Scientist: The target is the invasion protein IalB from Paracoccaceae, possibly just one domain of it: MKAEAKREGAKRIGARLAAAALALAAAAAAPAQATAQQSTNRVEAFRDWSVFTADAGGPVCWIVTQPQSSVATRSGKPVQVQRGDIYLTVAVRPRQGVNSEIAMVAGYPFRDGSTVKAEVGSRSFELFTEGENAWTYPNDDGEIINAMKAGAAIVMTGVSSRGTTTIDRFSLLGFTDALTSAQTRCK

The starting design is a 65-residue minibinder: DEEEMARLLAGFRSFREFFAALREELEAHPGDPEVEARVRARRRGFLRFMFLADPDSDSDSRYDA

Predicted structure:
Amino acid sequence: MKAEAKREGAKRIGARLAAAALALAAAAAAPAQATAQQSTNRVEAFRDWSVFTADAGGPVCWIVTQPQSSVATRSGKPVQVQRGDIYLTVAVRPRQGVNSEIAMVAGYPFRDGSTVKAEVGSRSFELFTEGENAWTYPNDDGEIINAMKAGAAIVMTGVSSRGTTTIDRFSLLGFTDALTSAQTRCK
Amino acid sequence: DEEEMARLLAGFRSFREFFAALREELEAHPGDPEVEARVRARRRGFLRFMFLADPDSDSDSRYDA
């Protein structure tokens, strides 16, 4: 039993040392890749999610995905519309008390006072809107994060100031790993 | 631009507070074209900072959704 515990401890220590060695190897390669990418802050990807870091008066980390599919309707009929960029993000700034700031960038101005319906499996949540952004209510963050960790996709339904309904589907493949990486990097 | 945007973001506790400040500036100066242009440029710069979005993208009010 003690010998197995030591071997398991050594495996975990060795895995952490191997992860540290991979991080050192990545750090050695990262400066050249960072300059080649015009100082981009993108440091990792996990399936459909990208991890970003920056220094903005302290470490700031965020994870980002774009929709797998987007459709729009008006008066119940499909329409083709021109939209700005569409993102789903989670930001962390632990040293400034931001543990998970979930945002949708819709690429259009929302109808004033409207909410976005977020669906993950059988769970449903509301996000409030401000201009072209939707935000989770702070009391929902824990439940929404847990649902996203357990789900394969999140579907966001919103309505524009012009009365267009949009339905955007975001992959959650890689979400848990991306969020964990962001939380670790900005600890 | 990335360094400038990081310095601007350092003055805010969160991304939401940054966007809220842009909205408050517009609301304080309704119909002012110089304020609108400044706010639009800041929003575009921040989206580029976050996502490397095309600086010439149609992120302005020309969207028809």

Where does it sit?

Colleague: Across several target strands and their loops. The binder's second helix meets the target's Trp62, Glu101 and Trp135, the end of its third helix approaches Val64 and Tyr87, and its tail reaches Gln82. All structures and binding outcomes here are computed, not measured. Each trial alters the incumbent, the best design so far, and only improvements carry forward.

Scientist: Suppose the binder has threonine in place of Arg16 and leucine in place of Phe49. Would it become a poorer binder?

Colleague: Yes, a far poorer one in the prediction, with no reliable placement. Arg16 lies against the target's Phe128 and Trp135 and forms a salt bridge with Glu130, while Phe49 touches Ala54 and Trp62. Threonine lacks arginine's reach and charge, but either mutation could be responsible.

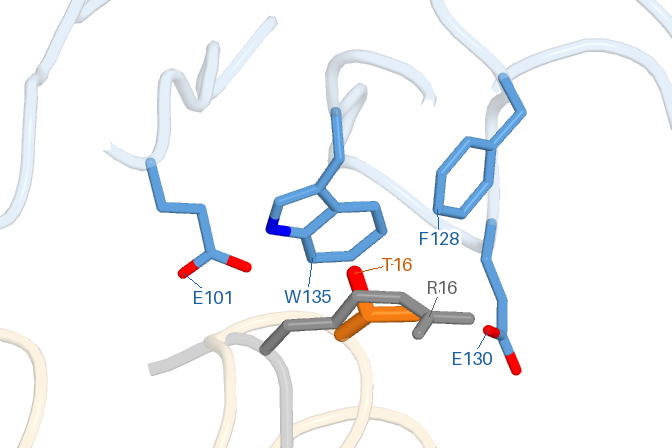
Threonine in place of binder Arg16 near target Glu101, Phe128, Glu130 and Trp135, with the old side chain gray, the new orange and target residues blue. Here and below, any dashes link polar atoms that lie close in one sampled model; the text follows the consensus of the predictions, so the two can differ.

Scientist: Is binding impaired by glycine in place of Ser14 and valine in place of Asp64?

Colleague: Yes, severely in the model, which finds no convincing arrangement. Ser14 hydrogen-bonds to the target's Glu101, and Asp64 to the backbone of Gln82. Neither replacement has a polar side chain, so both anchors may weaken.

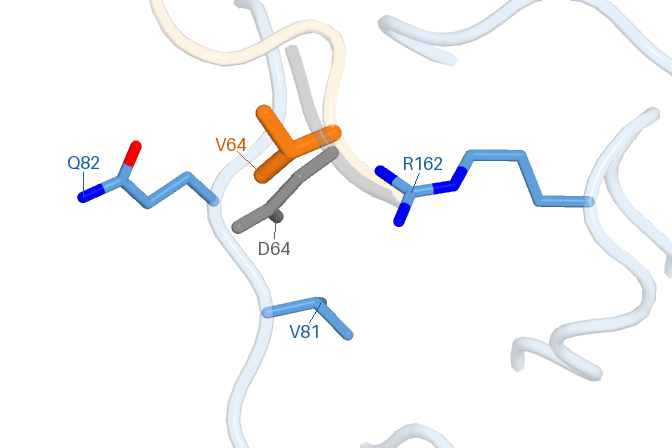
Valine in place of binder Asp64, near target Val81, Gln82 and Arg162.

Scientist: Tell me whether isoleucine in place of Leu9 and methionine in place of Leu47 leave binding better or worse.

Colleague: Neither; predicted binding looks about equal, so the incumbent stays. Ile9 still touches the target's Ala56, and Met47 keeps Val105 while adding Tyr87. Similar hydrophobic side chains seem to do similar jobs here.

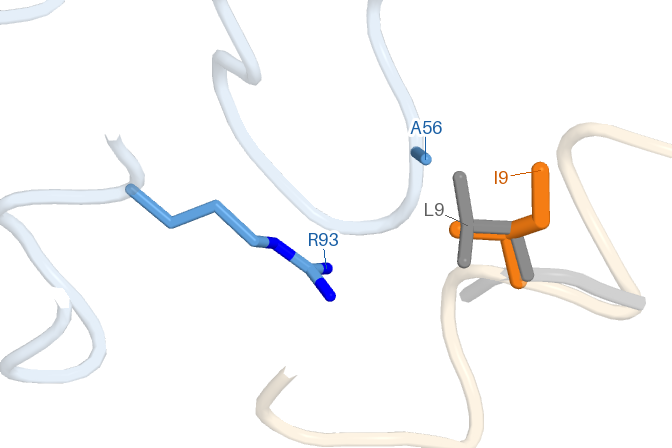
Isoleucine in place of binder Leu9, near target Ala56 and Arg93.

Scientist: Suppose we have asparagine in place of His29 and arginine in place of Phe51. Would binding suffer?

Colleague: No, it is predicted to improve, and both mutations carry forward. Loop position 29 has no lasting target contact either way. Phe51 lies against the target's Val64, Tyr87 and Thr89, whereas Arg51 meets its Phe52. The binder shifts: its Leu52 picks up Val64, and its Arg16 gains Thr136 and Pro138 but loses the Glu130 salt bridge. The benefit may come from this resettling as a whole.

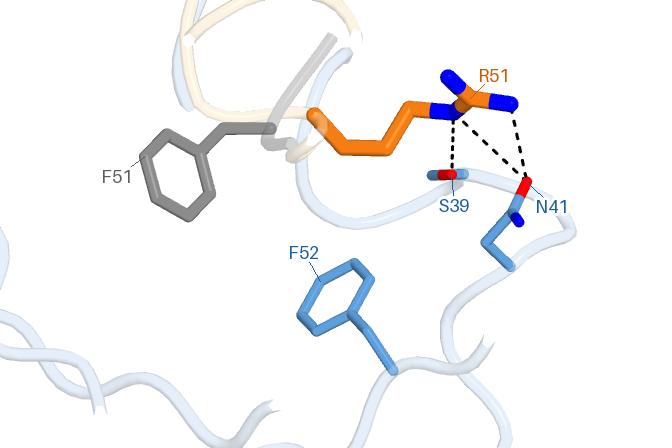
Arginine in place of binder Phe51, with the old binder laid onto the new pose, near target Ser39, Asn41 and Phe52.

Scientist: Is binding impaired by tyrosine in place of Arg16 and alanine in place of Leu52?

Colleague: Yes, the prediction is much worse, and the placement becomes uncertain. Arg16 now forms salt bridges with the target's Glu101 and Asp141, which neutral tyrosine cannot do. Alanine is probably too short to cover Val64 and Tyr87 as Leu52 does.

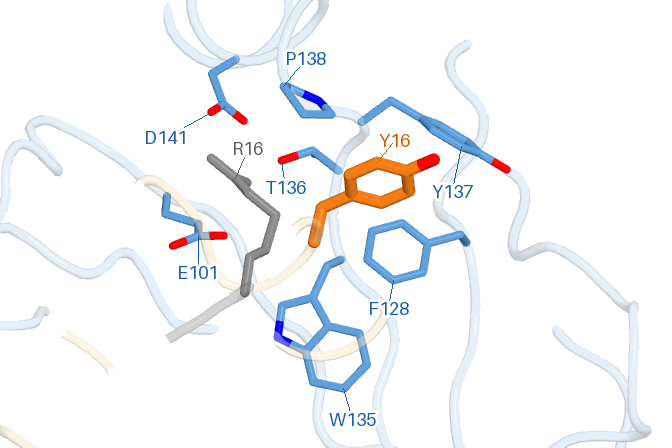
Tyrosine in place of binder Arg16, near target Glu101, Phe128, Trp135 and Asp141.

Scientist: Tell me whether leucine in place of Phe15 and phenylalanine in place of Tyr63 help or hurt.

Colleague: They hurt predicted binding greatly. Leu15 keeps the target's Glu101 and Trp135 but loses Val60 and Ala91, which the ring reaches. Phe63 retains Arg83 and Gly84 and adds Gln82, so position 15 is the likelier cause.

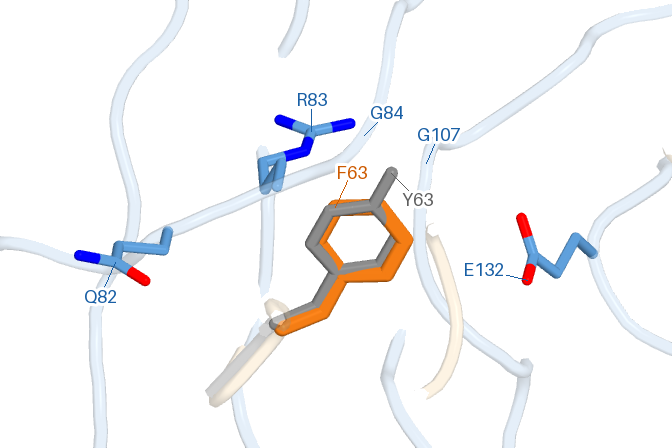
Phenylalanine in place of binder Tyr63, near target Gln82, Arg83 and Gly84.

Scientist: Suppose there is alanine in place of Leu9 and isoleucine in place of Phe46. Would that make a poorer binder?

Colleague: Yes, a poorer one by prediction. Leu9 only grazes the target's Ala56 and Arg93, and Ala9 makes a backbone hydrogen bond to Arg93. Position 46 has no persistent target contact before or after. The contacts don't explain the decline.

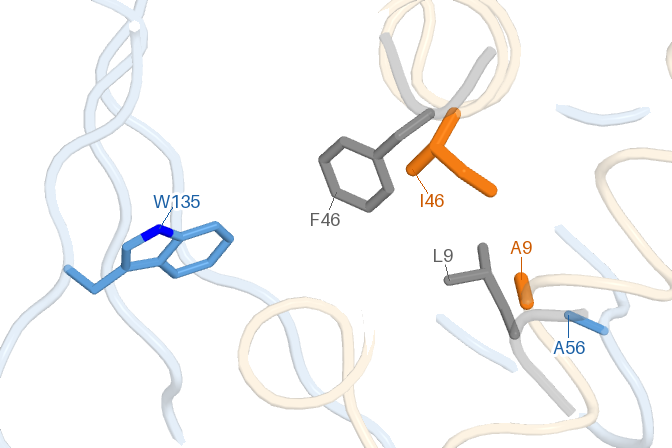
Alanine in place of binder Leu9 and isoleucine in place of Phe46, with target Ala56 and Trp135.

Scientist: Is binding impaired by isoleucine in place of Leu22 and histidine in place of Phe49?

Colleague: Yes, heavily in the model, with no trustworthy docking. Histidine is smaller and more polar than Phe49, and may suit the target's Ala54 and Trp62 poorly. Leu22 has no regular target contact, but a beta-branched replacement could unsettle its helix.

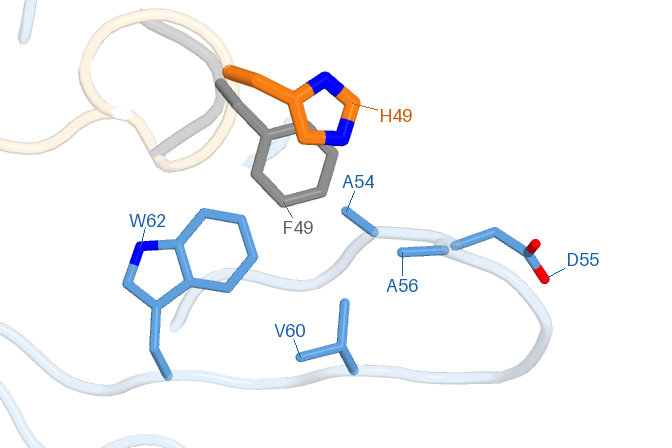
Histidine in place of binder Phe49, laid onto the earlier design's pose, near target Ala54, Val60 and Trp62.

Scientist: Tell me how leucine in place of Arg43 and isoleucine in place of Leu52 compare with the incumbent.

Colleague: Far worse, as predicted. Position 43 loses only a faint touch on the target's Gly131. Ile52 keeps Tyr87, adding a backbone hydrogen bond, but loses Val64. The binder moves, giving up hydrogen bonds from Ser14 to the target's Glu101 and from Ala65 to Gln82. Side-chain shape at 52 may therefore affect distant contacts.

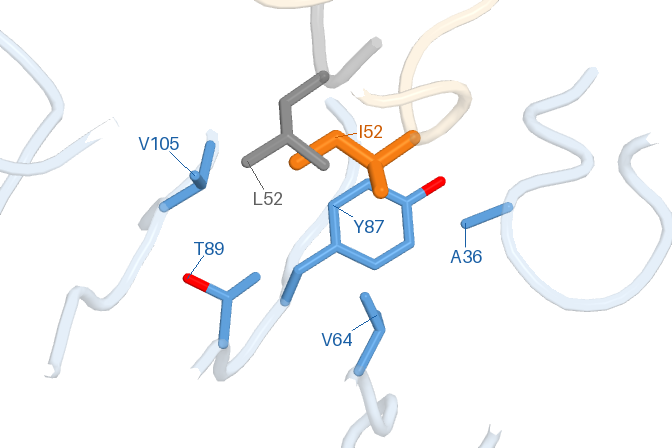
Isoleucine in place of binder Leu52, near target Val64, Tyr87, Thr89 and Val105.

Scientist: Suppose it carries tyrosine in place of Phe15 and methionine in place of Phe49. Would it bind less well?

Colleague: Yes, much less well in the model, which cannot place it with confidence. Tyrosine might push a hydroxyl into the nonpolar patch at the target's Val60 and Ala91, while methionine removes the flat ring beside Trp62. Their effects can't be separated.

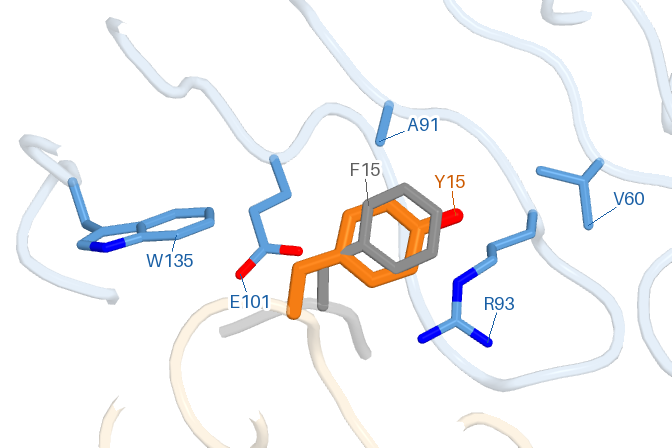
Tyrosine in place of binder Phe15, near target Val60, Ala91, Arg93, Glu101 and Trp135.

Scientist: Is binding impaired by phenylalanine in place of Leu9 and leucine in place of Met50?

Colleague: Not at all; it's predicted to be enhanced, and this becomes the incumbent. Phe9 rests against the target's Ala56 and Arg93, which leucine only brushes, so the larger ring plausibly helps. Leu50 keeps methionine's contact and backbone hydrogen bond with Trp62. As the binder shifts, its Phe15 regains Trp62, its Arg16 trades Thr136 and Pro138 for the Glu130 salt bridge, and its Arg43 meets Glu132, although its Phe49 leaves Trp62.

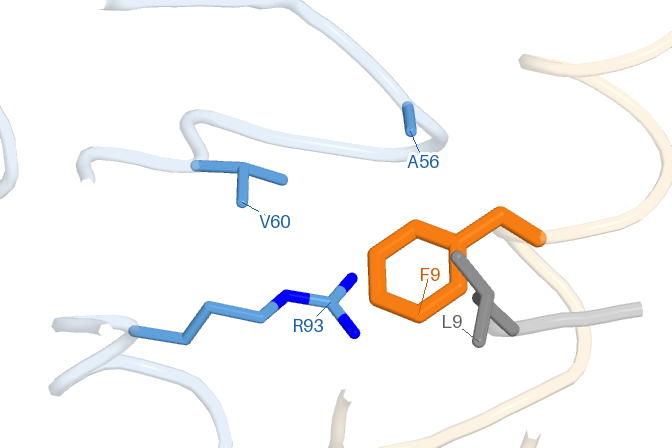
Phenylalanine in place of binder Leu9, near target Ala56, Val60 and Arg93.

Scientist: Tell me whether aspartate in place of Glu2 and glutamate in place of Pro55 leave binding better or worse.

Colleague: Better, in the prediction, so both are kept. Position 2 only skims the target around Ser39 and Thr40 either way, and loop position 55 makes no lasting contact. A shift brings the binder's Ala6 against the target's Ala56, but also its Asp54 near the like-charged Asp85. The contacts offer no clear explanation.

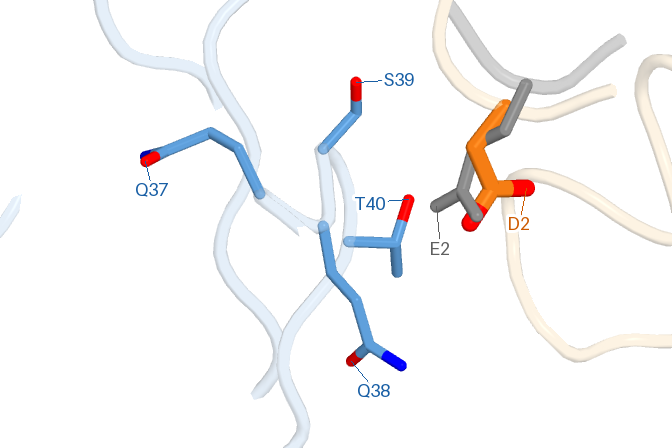
Aspartate in place of binder Glu2, near target Gln37, Gln38, Ser39 and Thr40.

Scientist: Suppose we have leucine in place of Ala10 and valine in place of Arg16. Would it be a poorer binder?

Colleague: Yes, far poorer as modelled, with no dependable pose. Ala10 sits against the target's Ala56, where leucine may be crowded. Valine cannot reproduce Arg16's salt bridge to Glu130 and is unlikely to span Phe128 and Trp135.

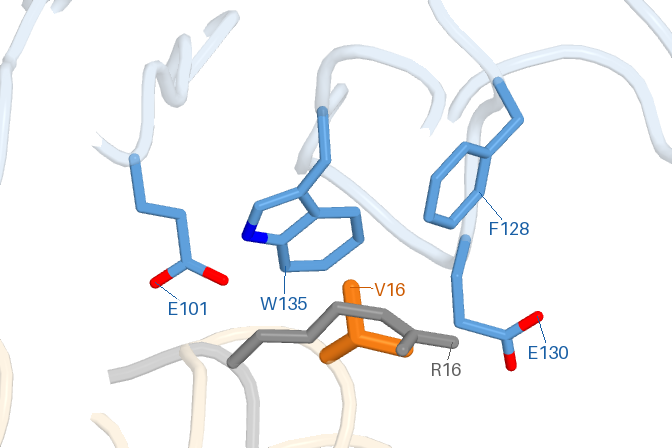
Valine in place of binder Arg16, near target Glu101, Phe128, Glu130 and Trp135.

Scientist: Is binding impaired by arginine in place of Phe19 and aspartate in place of Leu52?

Colleague: Yes, predicted binding falls sharply and the placement is unresolved. Phe19 touches the target's Trp135, and Leu52 covers Val64, Tyr87 and Thr89. Both mutations put charge into hydrophobic contacts, where shedding water is probably costly.

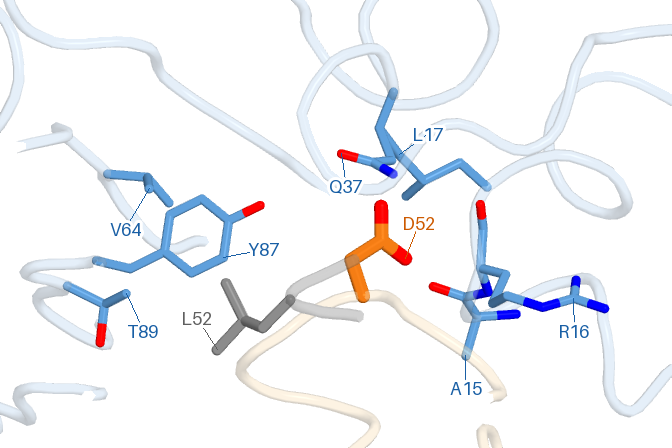
Aspartate in place of binder Leu52, near target Val64, Tyr87 and Thr89.

Scientist: Tell me whether isoleucine in place of Phe15 and lysine in place of Arg16 do better or worse.

Colleague: Much worse, the model says. Both keep their backbone hydrogen bonds to the target's Glu101 and their contact with Trp135. But Ile15 loses Val60, Trp62 and Ala91, and Lys16 loses Phe128 and the Glu130 salt bridge. Positive charge alone seems unable to replace arginine's flat, far-reaching tip.

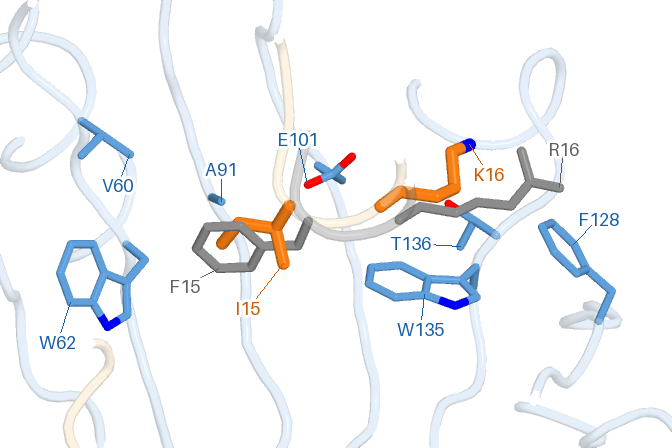
Isoleucine in place of binder Phe15 and lysine in place of Arg16, near target Val60, Trp62, Ala91, Glu101, Phe128 and Trp135.

Scientist: Suppose there is valine in place of Phe15 and alanine in place of Arg62. Would binding weaken?

Colleague: Yes, it is predicted to weaken. The binder shifts, and Val15 holds the target's Glu101 and Trp135 but misses Val60, Trp62 and Ala91. Binder position 62 only grazes Gln82 either way. The decline is milder than with isoleucine, hinting that Lys16 adds to that earlier loss.

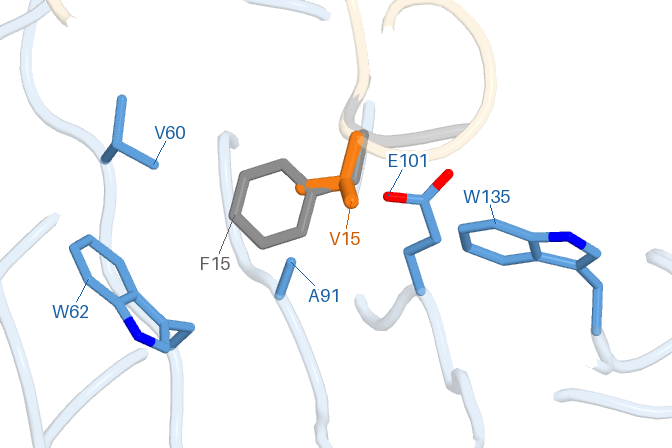
Valine in place of binder Phe15, near target Val60, Trp62, Ala91, Glu101 and Trp135.

Scientist: Is binding impaired by aspartate in place of Phe12 and methionine in place of Arg43?

Colleague: Yes, greatly in the prediction, with no credible arrangement. Methionine cannot keep Arg43's salt bridge to the target's Glu132. Phe12 bonds to Arg93 through its backbone, so any role for its ring may lie in supporting the binder's fold.

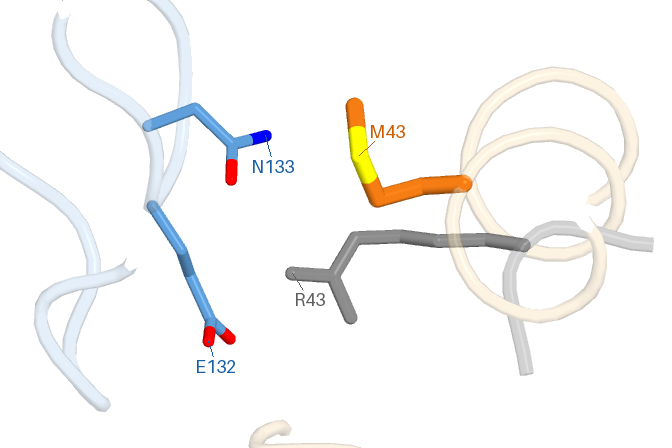
Methionine in place of binder Arg43, near target Glu132 and Asn133.

Scientist: Tell me whether glutamate in place of Phe9 and phenylalanine in place of Leu52 leave binding better or worse.

Colleague: Far worse in the model, which settles on no placement. Glutamate removes the ring lying against the target's Val60 and Arg93, and phenylalanine may fit poorly where Leu52 meets Val64, Tyr87 and Thr89.

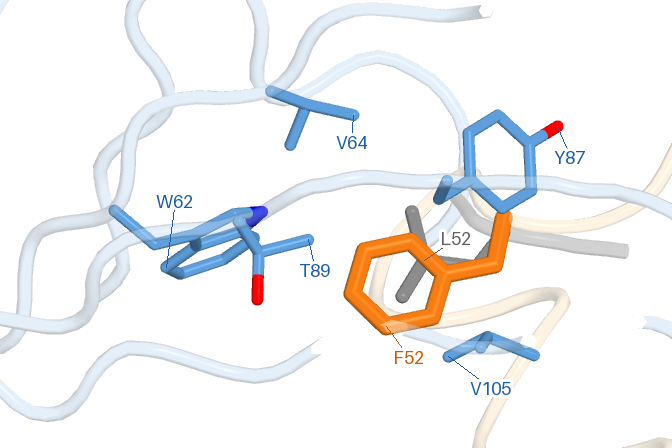
Phenylalanine in place of binder Leu52, near target Trp62, Val64, Tyr87, Thr89 and Val105.

Scientist: Which design comes out best overall?

Colleague: The one carrying Asp2, Phe9, Asn29, Leu50, Arg51 and Glu55. It is predicted to bind far better than the start, with a confidently modelled interface: DDEEMARLFAGFRSFREFFAALREELEANPGDPEVEARVRARRRGFLRFLRLADEDSDSDSRYDA

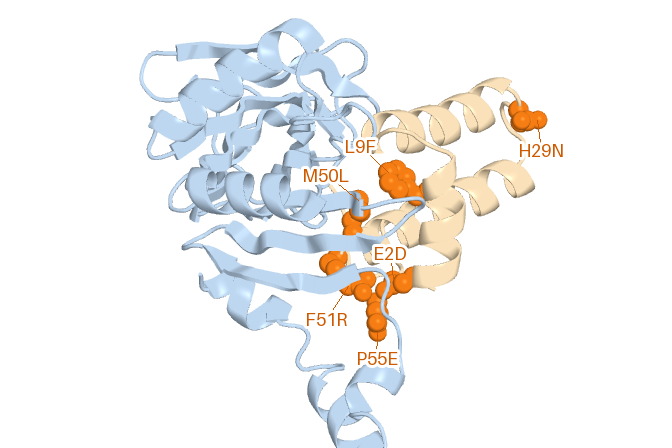
The whole final complex, with the target pale blue, the binder pale orange and side chains that differ from the start as orange spheres.

Scientist: So what does this target want from a binder?

Colleague: Mutations come in pairs, so single assignments are inferences. The predictions favor phenylalanine at binder position 15, reaching the target's Val60, Trp62, Ala91 and Trp135, and arginine at 16, spanning Phe128, Trp135 and Glu130. They favor leucine at 52 against Val64, Tyr87 and Thr89, and phenylalanines at 9, 19 and 49 beside Arg93, Trp135 and Ala54 respectively.

Around these, the favored design has the binder's Ser14 hydrogen-bonded to the target's Glu101, Arg43 paired with Glu132, Arg51 against Phe52, and Asp64 and Ala65 holding Gln82. The predictions argue against shrinking positions 15 or 16, putting charge at 9, 19 or 52, and assuming that a similar side chain will serve at 15, 16, 49 or 52.